User: How can a nanobody grip a surface where small side chains lie among charged ones? The target is the carrier domain of the nonribosomal peptide synthetase atnA from Emericella nidulans.

Target: EPVTETEKAVASLWSQVLKIPYESFGLNDNFFRLGGDSISAMKLSAAARSTGMSLTVAKIFGHPTLEAMSQIAVELS

Starting nanobody: QVQLQESGGGLVQAGGSLRLSCATSTHISSIGIMAWFRQAPGKEREFVAVLNWRRGTTDYANSVKNRFTISRDNAKNTVYLQMNSLKPEDTAVYYCAATKGRFMLRTSGFYDNWGQGTQVTVSS

Co-folded model of the target and the binder:
């Protein structure tokens, strides 16, 4: 399950974008296996920016698990 | 240890305005993220607005954008929600929430401190 602030924040964004319950997935789950696609990846990137987080579409495709994605997400300047 | 107390709710006619206040303990003023959520009977608690206390940045649910404004008064350790052009659909219990952190998230589970809520009723 998510533990760090960044893991919880990314999980919140996945829940928002994929329209799945926040508690229904964990660190080893894959964004695309949970129903994500290129359109939702773009929505995820935009949603992250609005929260103060940099998470590019390229990075989302390269790091599709919640754990891996959380490790590369960074705070905007 | 962080205590949140909402006030300012009440009955108002559609088209009217209210300002909600959320008074915080002195400790919350340094930690991060303050948000408003609302819950209408029979519905899930929904995000309304969020403020990053240190940066002063804000975000809003689409349903309230351009009608509601979240703001802060650092001297009073208080967050406000100015609600203009109120609609019957805005009727709900409004909750102030807070968490220590850097990201302005919309999911209620992200927030670990909550107020008791204040009722807002918008009559047609």
């Amino acid at each position: 399950e998510p533990v760090t602030e960044t893991e919880k924040a990314v999980a919140s964004l996945w829940s928002q974008v994929l329209k799945i319950p926040y508690e229904s997935f964990g660190l080893n789950d894959n964004f695309f296996r949970l129903g994500g696609d290129s359109i939702s990846a773009m929505k995820l990137s935009a949603a992250a920016r609005s929260t103060g987080m940099s998470l590019t579409v390229a990075k989302i495709f390269g790091h599709p698990t919640l754990e891996a994605m959380s490790q590369i997400a960074v705070e905007l300047s | 240890q962080v205590q949140l107390q909402e006030s300012g709710g009440g009955l108002v006619q559609a088209g009217g305005s209210l300002r909600l206040s959320c008074a915080t303990s002195t400790h919350i003023s340094s930690i991060g993220i303050m948000a408003w959520f609302r819950q209408a009977p029979g519905k899930e608690r929904e995000f309304v607005a969020v403020l990053n206390w240190r940066r002063g940045t804000t975000d809003y649910a689409n349903s309230v954008k351009n009608r509601f404004t979240i703001s802060r008064d650092n001297a009073k350790n208080t967050v406000y929600l100015q609600m203009n052009s109120l609609k019957p659909e805005d009727t709900a219990v409004y909750y102030c929430a807070a968490t220590k952190g850097r990201f302005m998230l919309r999911t209620s589970g992200f927030y670990d401190n909550w107020g008791q809520g204040t009722q807002v009723t918008v009559s047609s």

Advisor: It has to cover nonpolar surface while giving nearby charges partners. The binder's CDR3 lies across target Glu5, Lys8, Ala9 and Ser12 and reaches Thr51 through Met53, while binder Arg55 and Arg102 pair with target glutamates. Numbering is sequential along each chain, not by an antibody scheme. All structures and mutation effects here are computed predictions, not measurements.

User: Would Met104Tyr, in CDR3, change predicted binding?

Advisor: Yes, it is predicted to be far weaker, so methionine stays. Binder Met104 rests against target Thr51, and their backbones share a hydrogen bond. With tyrosine, no reliable complex emerges. The rigid ring may be too bulky here.

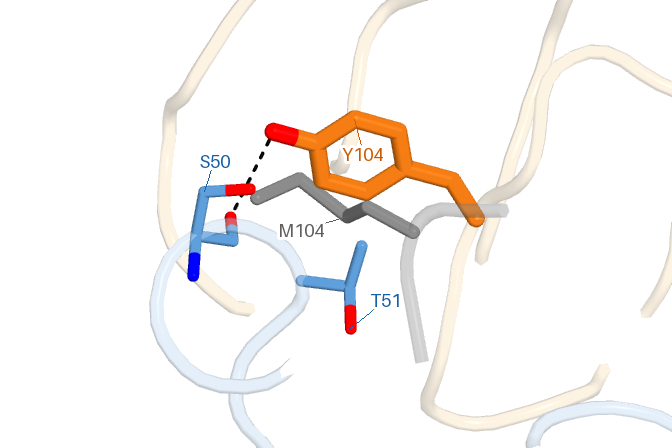
Met104Tyr beside target Ser50 and Thr51, with the old side chain gray, the new one orange and target residues blue. Throughout, dashed lines are the polar contacts of just the one model drawn; the text counts only contacts that most of the models share.

User: Is the neighboring mutation Leu105Met predicted to be an improvement?

Advisor: Yes, and it becomes the best design so far. Leucine touches target Ala9, while methionine reaches Thr51 too. Its flexible, unbranched chain may fit better, even though contacts elsewhere disappear, including binder Arg102's salt bridge to target Glu75.

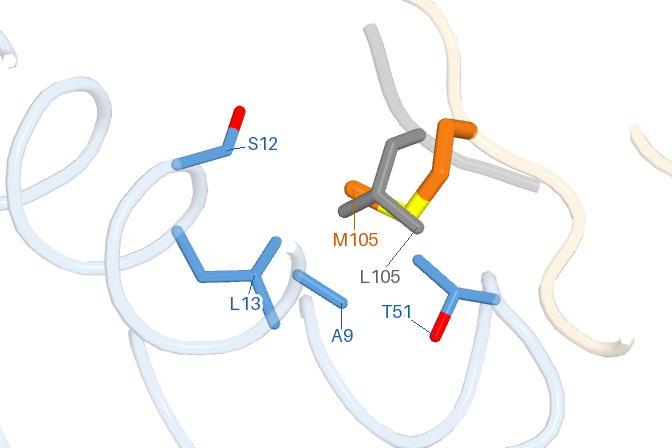
Leu105Met with target Ala9, Ser12, Leu13 and Thr51.

User: Before I order Thr99Ile with Phe110Tyr, both in CDR3, should I expect better or worse binding?

Advisor: Better, by prediction, and both carry forward. Binder Thr99 has no steady contact, and isoleucine only grazes target Glu5 and Lys8. Tyr110 keeps the ring against target Lys8 and Ala9, leaves Ser12, and meets Glu5 with a hydrogen bond. That bond is a plausible contributor, but this round cannot separate the mutations.

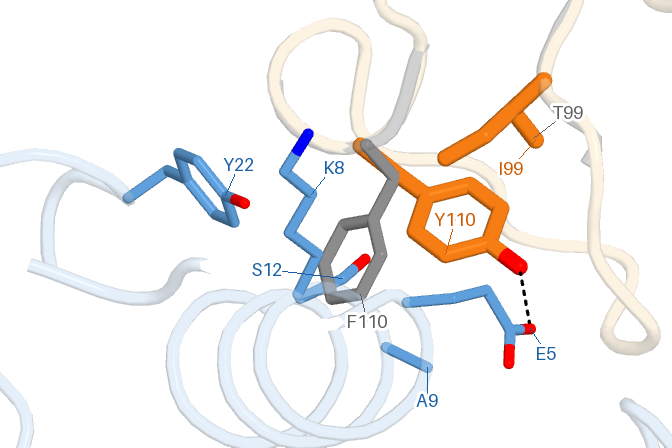
Phe110Tyr and Thr99Ile near target Glu5, Lys8, Ala9, Ser12 and Tyr22, with the old binder laid onto the new pose.

User: Evaluate Tyr110Glu against the best design so far.

Advisor: It is predicted to underperform badly, so tyrosine stays. Glutamate only brushes target Lys8 and Tyr22, giving up the ring's packing and the bond to Glu5. It might have paired with the lysine, but no salt bridge appears, and nearby Glu5 may repel it.

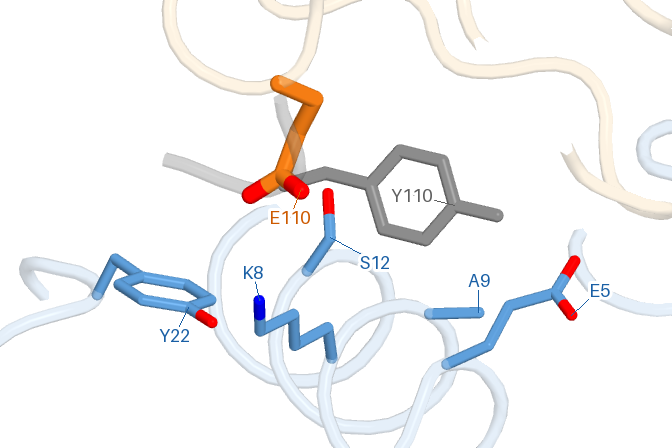
Tyr110Glu with target Glu5, Lys8, Ala9, Ser12 and Tyr22.

User: Would Phe103Leu, in the middle of CDR3, make a difference?

Advisor: Yes, modelled binding is much weaker, and it is dropped. Binder Phe103 spans target Glu5, Ala9, Gly52, Met53 and Glu75, whereas leucine retains only Gly52 and Met53. Binder Arg54 and Arg55 also lose salt bridges to Glu75. Being hydrophobic seems insufficient without the ring's breadth.

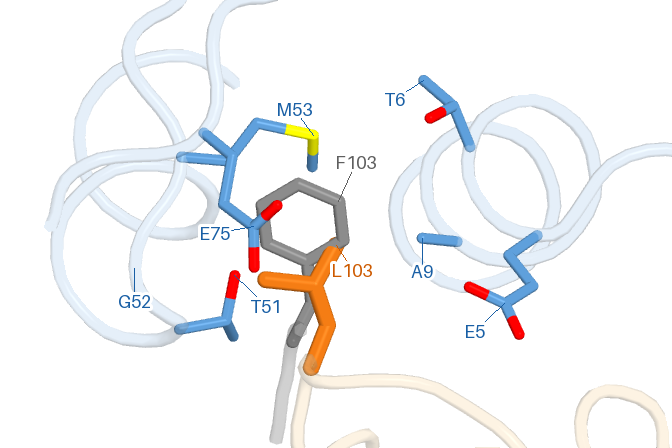
Phe103Leu among target Glu5, Ala9, Gly52, Met53 and Glu75.

User: Is Met104Ile with Tyr110His a predicted improvement?

Advisor: No, it is a large step backward, and neither is kept. Binder Ile104 preserves the backbone bond to target Thr51 and adds packing there. His110 leaves target Glu5, Lys8 and Ala9 to hydrogen-bond with Tyr22. That departure may be the cost, though isoleucine could share the blame.

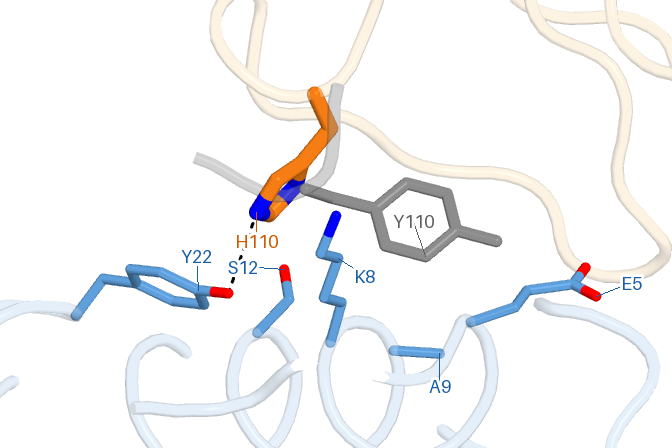
Tyr110His with target Glu5, Lys8, Ala9, Ser12 and Tyr22.

User: If I order Gly101Lys, also in CDR3, is it expected to bind better or worse?

Advisor: Far worse, by prediction, so glycine remains. Binder Gly101 just skims target Glu5. Lysine looks like a natural partner for that acid, yet the variant has no dependable bound arrangement. The loop may need glycine's small size or backbone freedom.

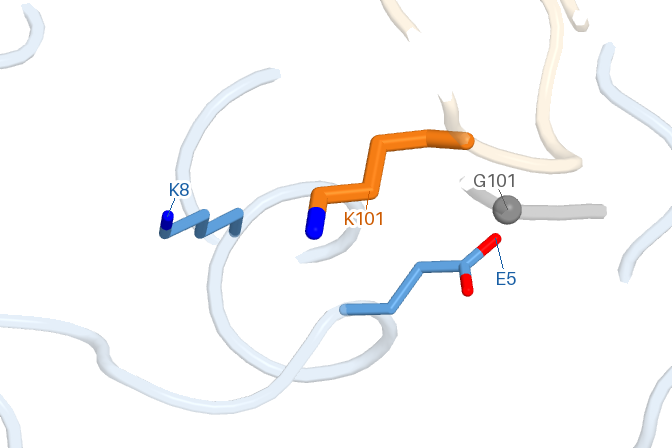
Gly101Lys near target Glu5 and Lys8.

User: Assess Tyr110Phe, which restores the original residue.

Advisor: It probably falls far short of the best design so far, so Tyr110 stays. Phenylalanine still lies against target Lys8 and Ala9 but loses Glu5, hydrogen bond included. With binder Ile99 retained, this isolates the hydroxyl and suggests that it matters considerably.

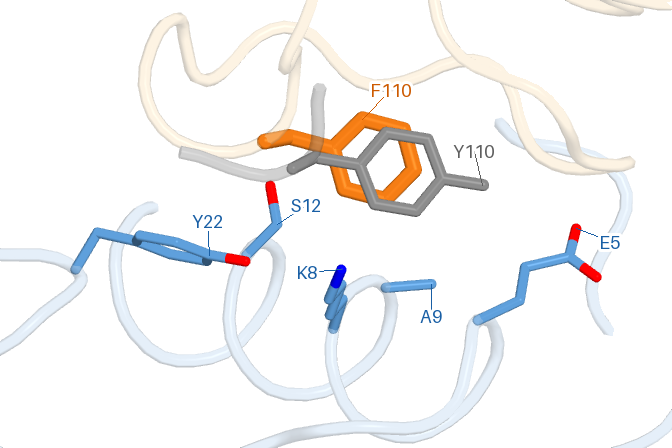
Tyr110Phe with target Glu5, Lys8, Ala9, Ser12 and Tyr22.

User: Would Gly101Lys together with Phe103Tyr alter binding?

Advisor: Yes, the prediction is far weaker, and both are discarded. No credible complex forms to replace binder Phe103's broad contacts. Gly101Lys does this alone, so we learn little about tyrosine at 103.

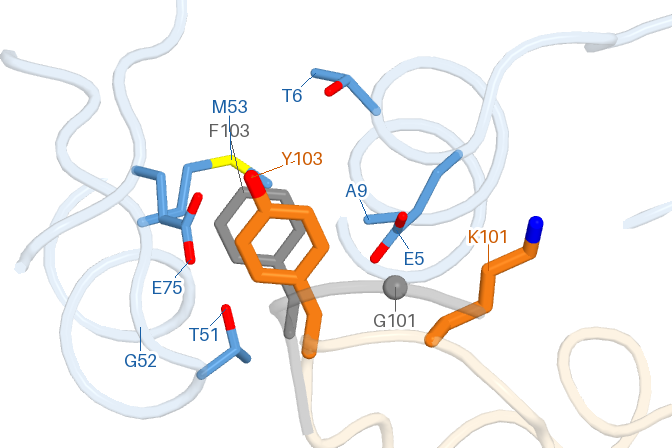
Phe103Tyr and Gly101Lys, with target Glu5, Ala9, Gly52, Met53 and Glu75.

User: Does Phe103His with Gly109Tyr, both in CDR3, improve the prediction?

Advisor: No, it is a major setback, and neither carries forward. Binder Gly109's backbone hydrogen-bonds to target Tyr22 beforehand, but the variant cannot be placed with confidence. Histidine may be too polar for Phe103's patch, or tyrosine may crowd the loop.

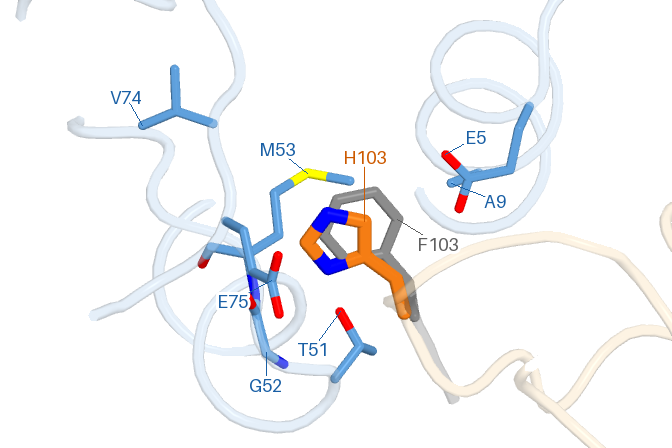
Phe103His near target Glu5, Ala9, Gly52, Met53 and Glu75, with the variant laid onto the earlier pose.

User: I'm considering ordering Trp53Val, in CDR2, with Met104Leu. Better or worse?

Advisor: Predicted binding improves, making this the best design so far. Binder position 53 has no steady target contact with either residue. Leu104 keeps the backbone bond to target Thr51 and adds packing that methionine no longer makes by this stage. That may help, but so might an indirect effect of removing tryptophan.

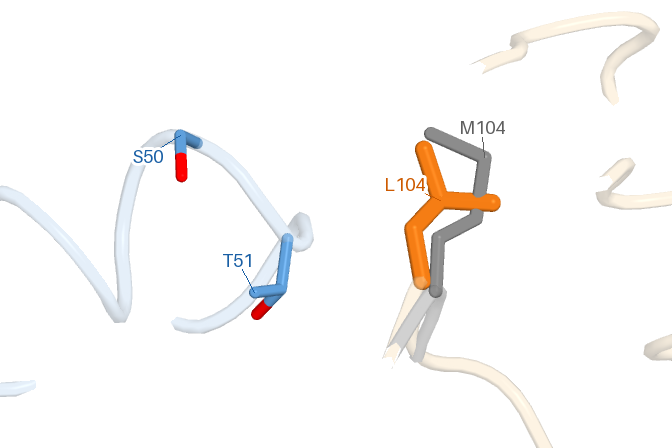
Met104Leu beside target Ser50 and Thr51.

User: Evaluate Arg106Lys in CDR3.

Advisor: It probably outperforms the best design so far, and replaces it. Both side chains are positive and only lightly touch target Ser12 and Gln16, while binder Thr107 loses some packing against Ser12. The contacts don't explain the gain.

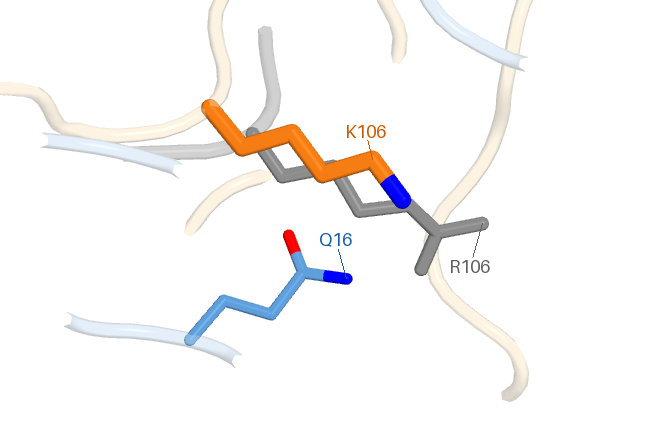
Arg106Lys near target Gln16.

User: Would Asp59Gln, in CDR2, with Ile99Ala bind any differently?

Advisor: Yes, much more weakly by prediction, so both are set aside. Binder position 59 grazes target Ser50 either way, and Ala99 loses isoleucine's faint touch on Lys8. Elsewhere, binder Phe103 loses target Thr6 and Val74, and Arg55 loses its bond to the Leu76 backbone, although Met105 and Tyr110 gain contacts. Either mutation might shift the loops indirectly.

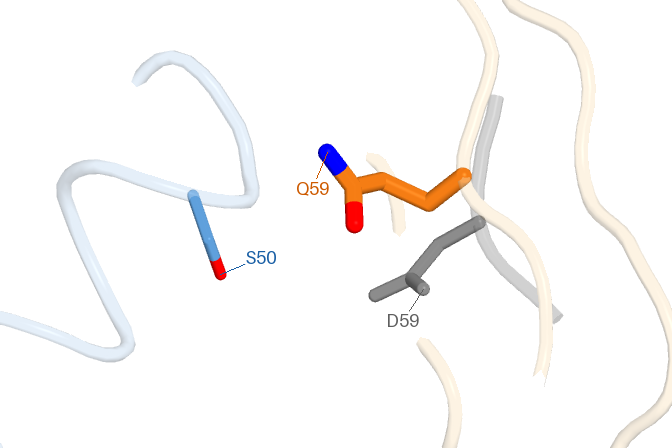
Asp59Gln near target Ser50.

User: Is Arg102Trp with Phe103Arg a predicted step forward?

Advisor: No, it is a long step back, and is rejected. Binder Arg102 forms a salt bridge with target Glu5 and a hydrogen bond with Thr6, while Phe103 covers the adjoining surface. The variant yields no trustworthy complex, perhaps because charge and ring are each misplaced.

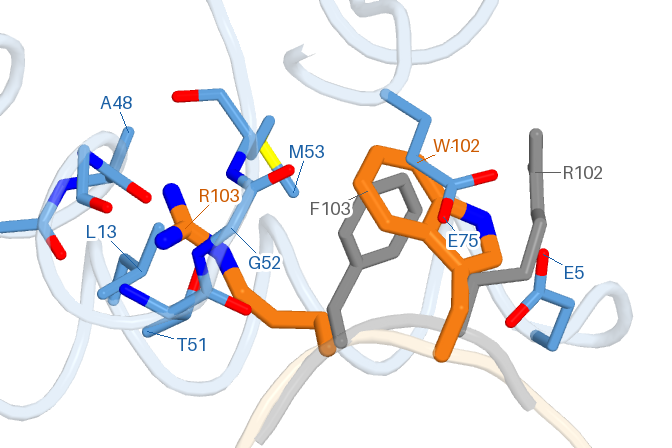
Arg102Trp and Phe103Arg near target Glu5, Thr51, Met53 and Glu75, with the variant laid onto the earlier pose.

User: Should I expect better or worse binding if I order Gly109Ile?

Advisor: Worse, by prediction, so glycine is retained. Isoleucine turns a glancing contact with target Tyr22 into real packing, and binder Asp112 gains a salt bridge to target Lys8. However, binder Tyr110 loses its own contact with Tyr22, so the added bulk may displace a more useful neighbor.

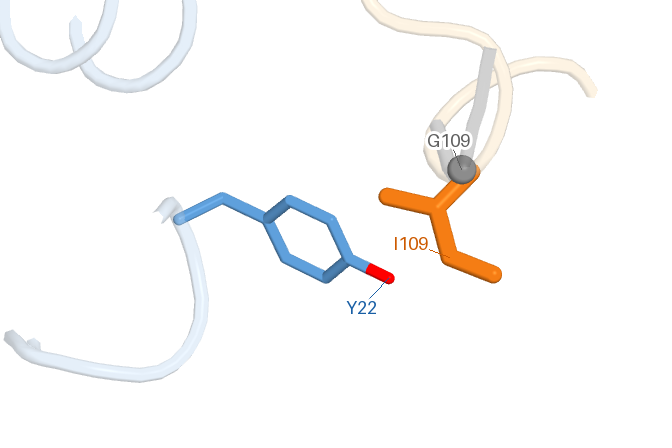
Gly109Ile beside target Tyr22.

User: Assess Met105Leu with Thr107Leu, both in CDR3.

Advisor: It probably underperforms by a wide margin, and neither is kept. Binder Met105 sits against target Ser12, while leucine merely skims Lys8, Ala9 and Ser12. Leu107 touches Ser12 and Tyr22 but cannot reproduce threonine's hydrogen bond to Ser12. Either loss could matter.

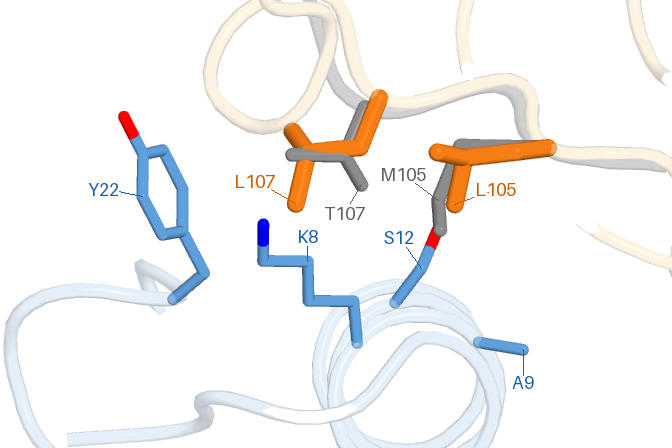
Met105Leu and Thr107Leu with target Lys8, Ala9, Ser12 and Tyr22.

User: Which design comes out best overall?

Advisor: The one carrying Trp53Val, Thr99Ile, Met104Leu, Leu105Met, Arg106Lys and Phe110Tyr. It has a confidently modelled interface and is predicted to bind far better than the start.

Final nanobody: QVQLQESGGGLVQAGGSLRLSCATSTHISSIGIMAWFRQAPGKEREFVAVLNVRRGTTDYANSVKNRFTISRDNAKNTVYLQMNSLKPEDTAVYYCAAIKGRFLMKTSGYYDNWGQGTQVTVSS

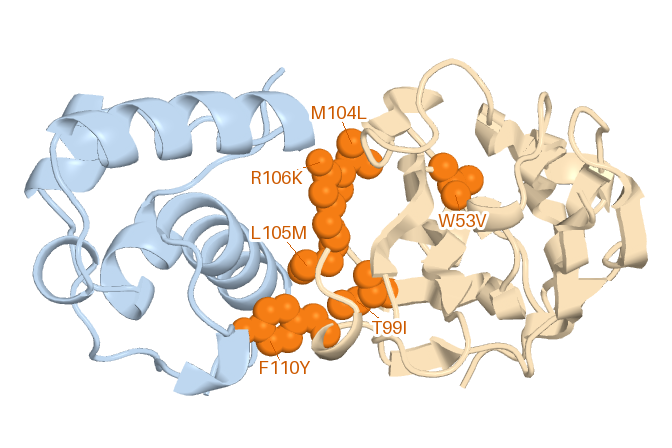
The final complex, target pale blue and binder pale orange, with side chains that differ from the start as orange spheres.

User: What does this target want from a binder?

Advisor: The predictions favor phenylalanine at binder 103, spanning the patch around target Ala9, Gly52 and Met53, with Arg102 and Arg55 pairing with target Glu5 and Glu75. They favor tyrosine at 110 over phenylalanine or glutamate, although in the final model it rests against target Pro2, Lys8, Ala11, Ser12 and Tyr22 without its earlier bond to Glu5.

The best model places binder Leu104 against target Thr51, with flexible Met105 and hydrogen-bonding Thr107 at target Ser12. Lysine is preferred to arginine at binder 106, for unclear reasons. The predictions argue against replacing the binder's glycines at 101 and 109 with large residues, putting tyrosine at 104, or giving up the ring at 103.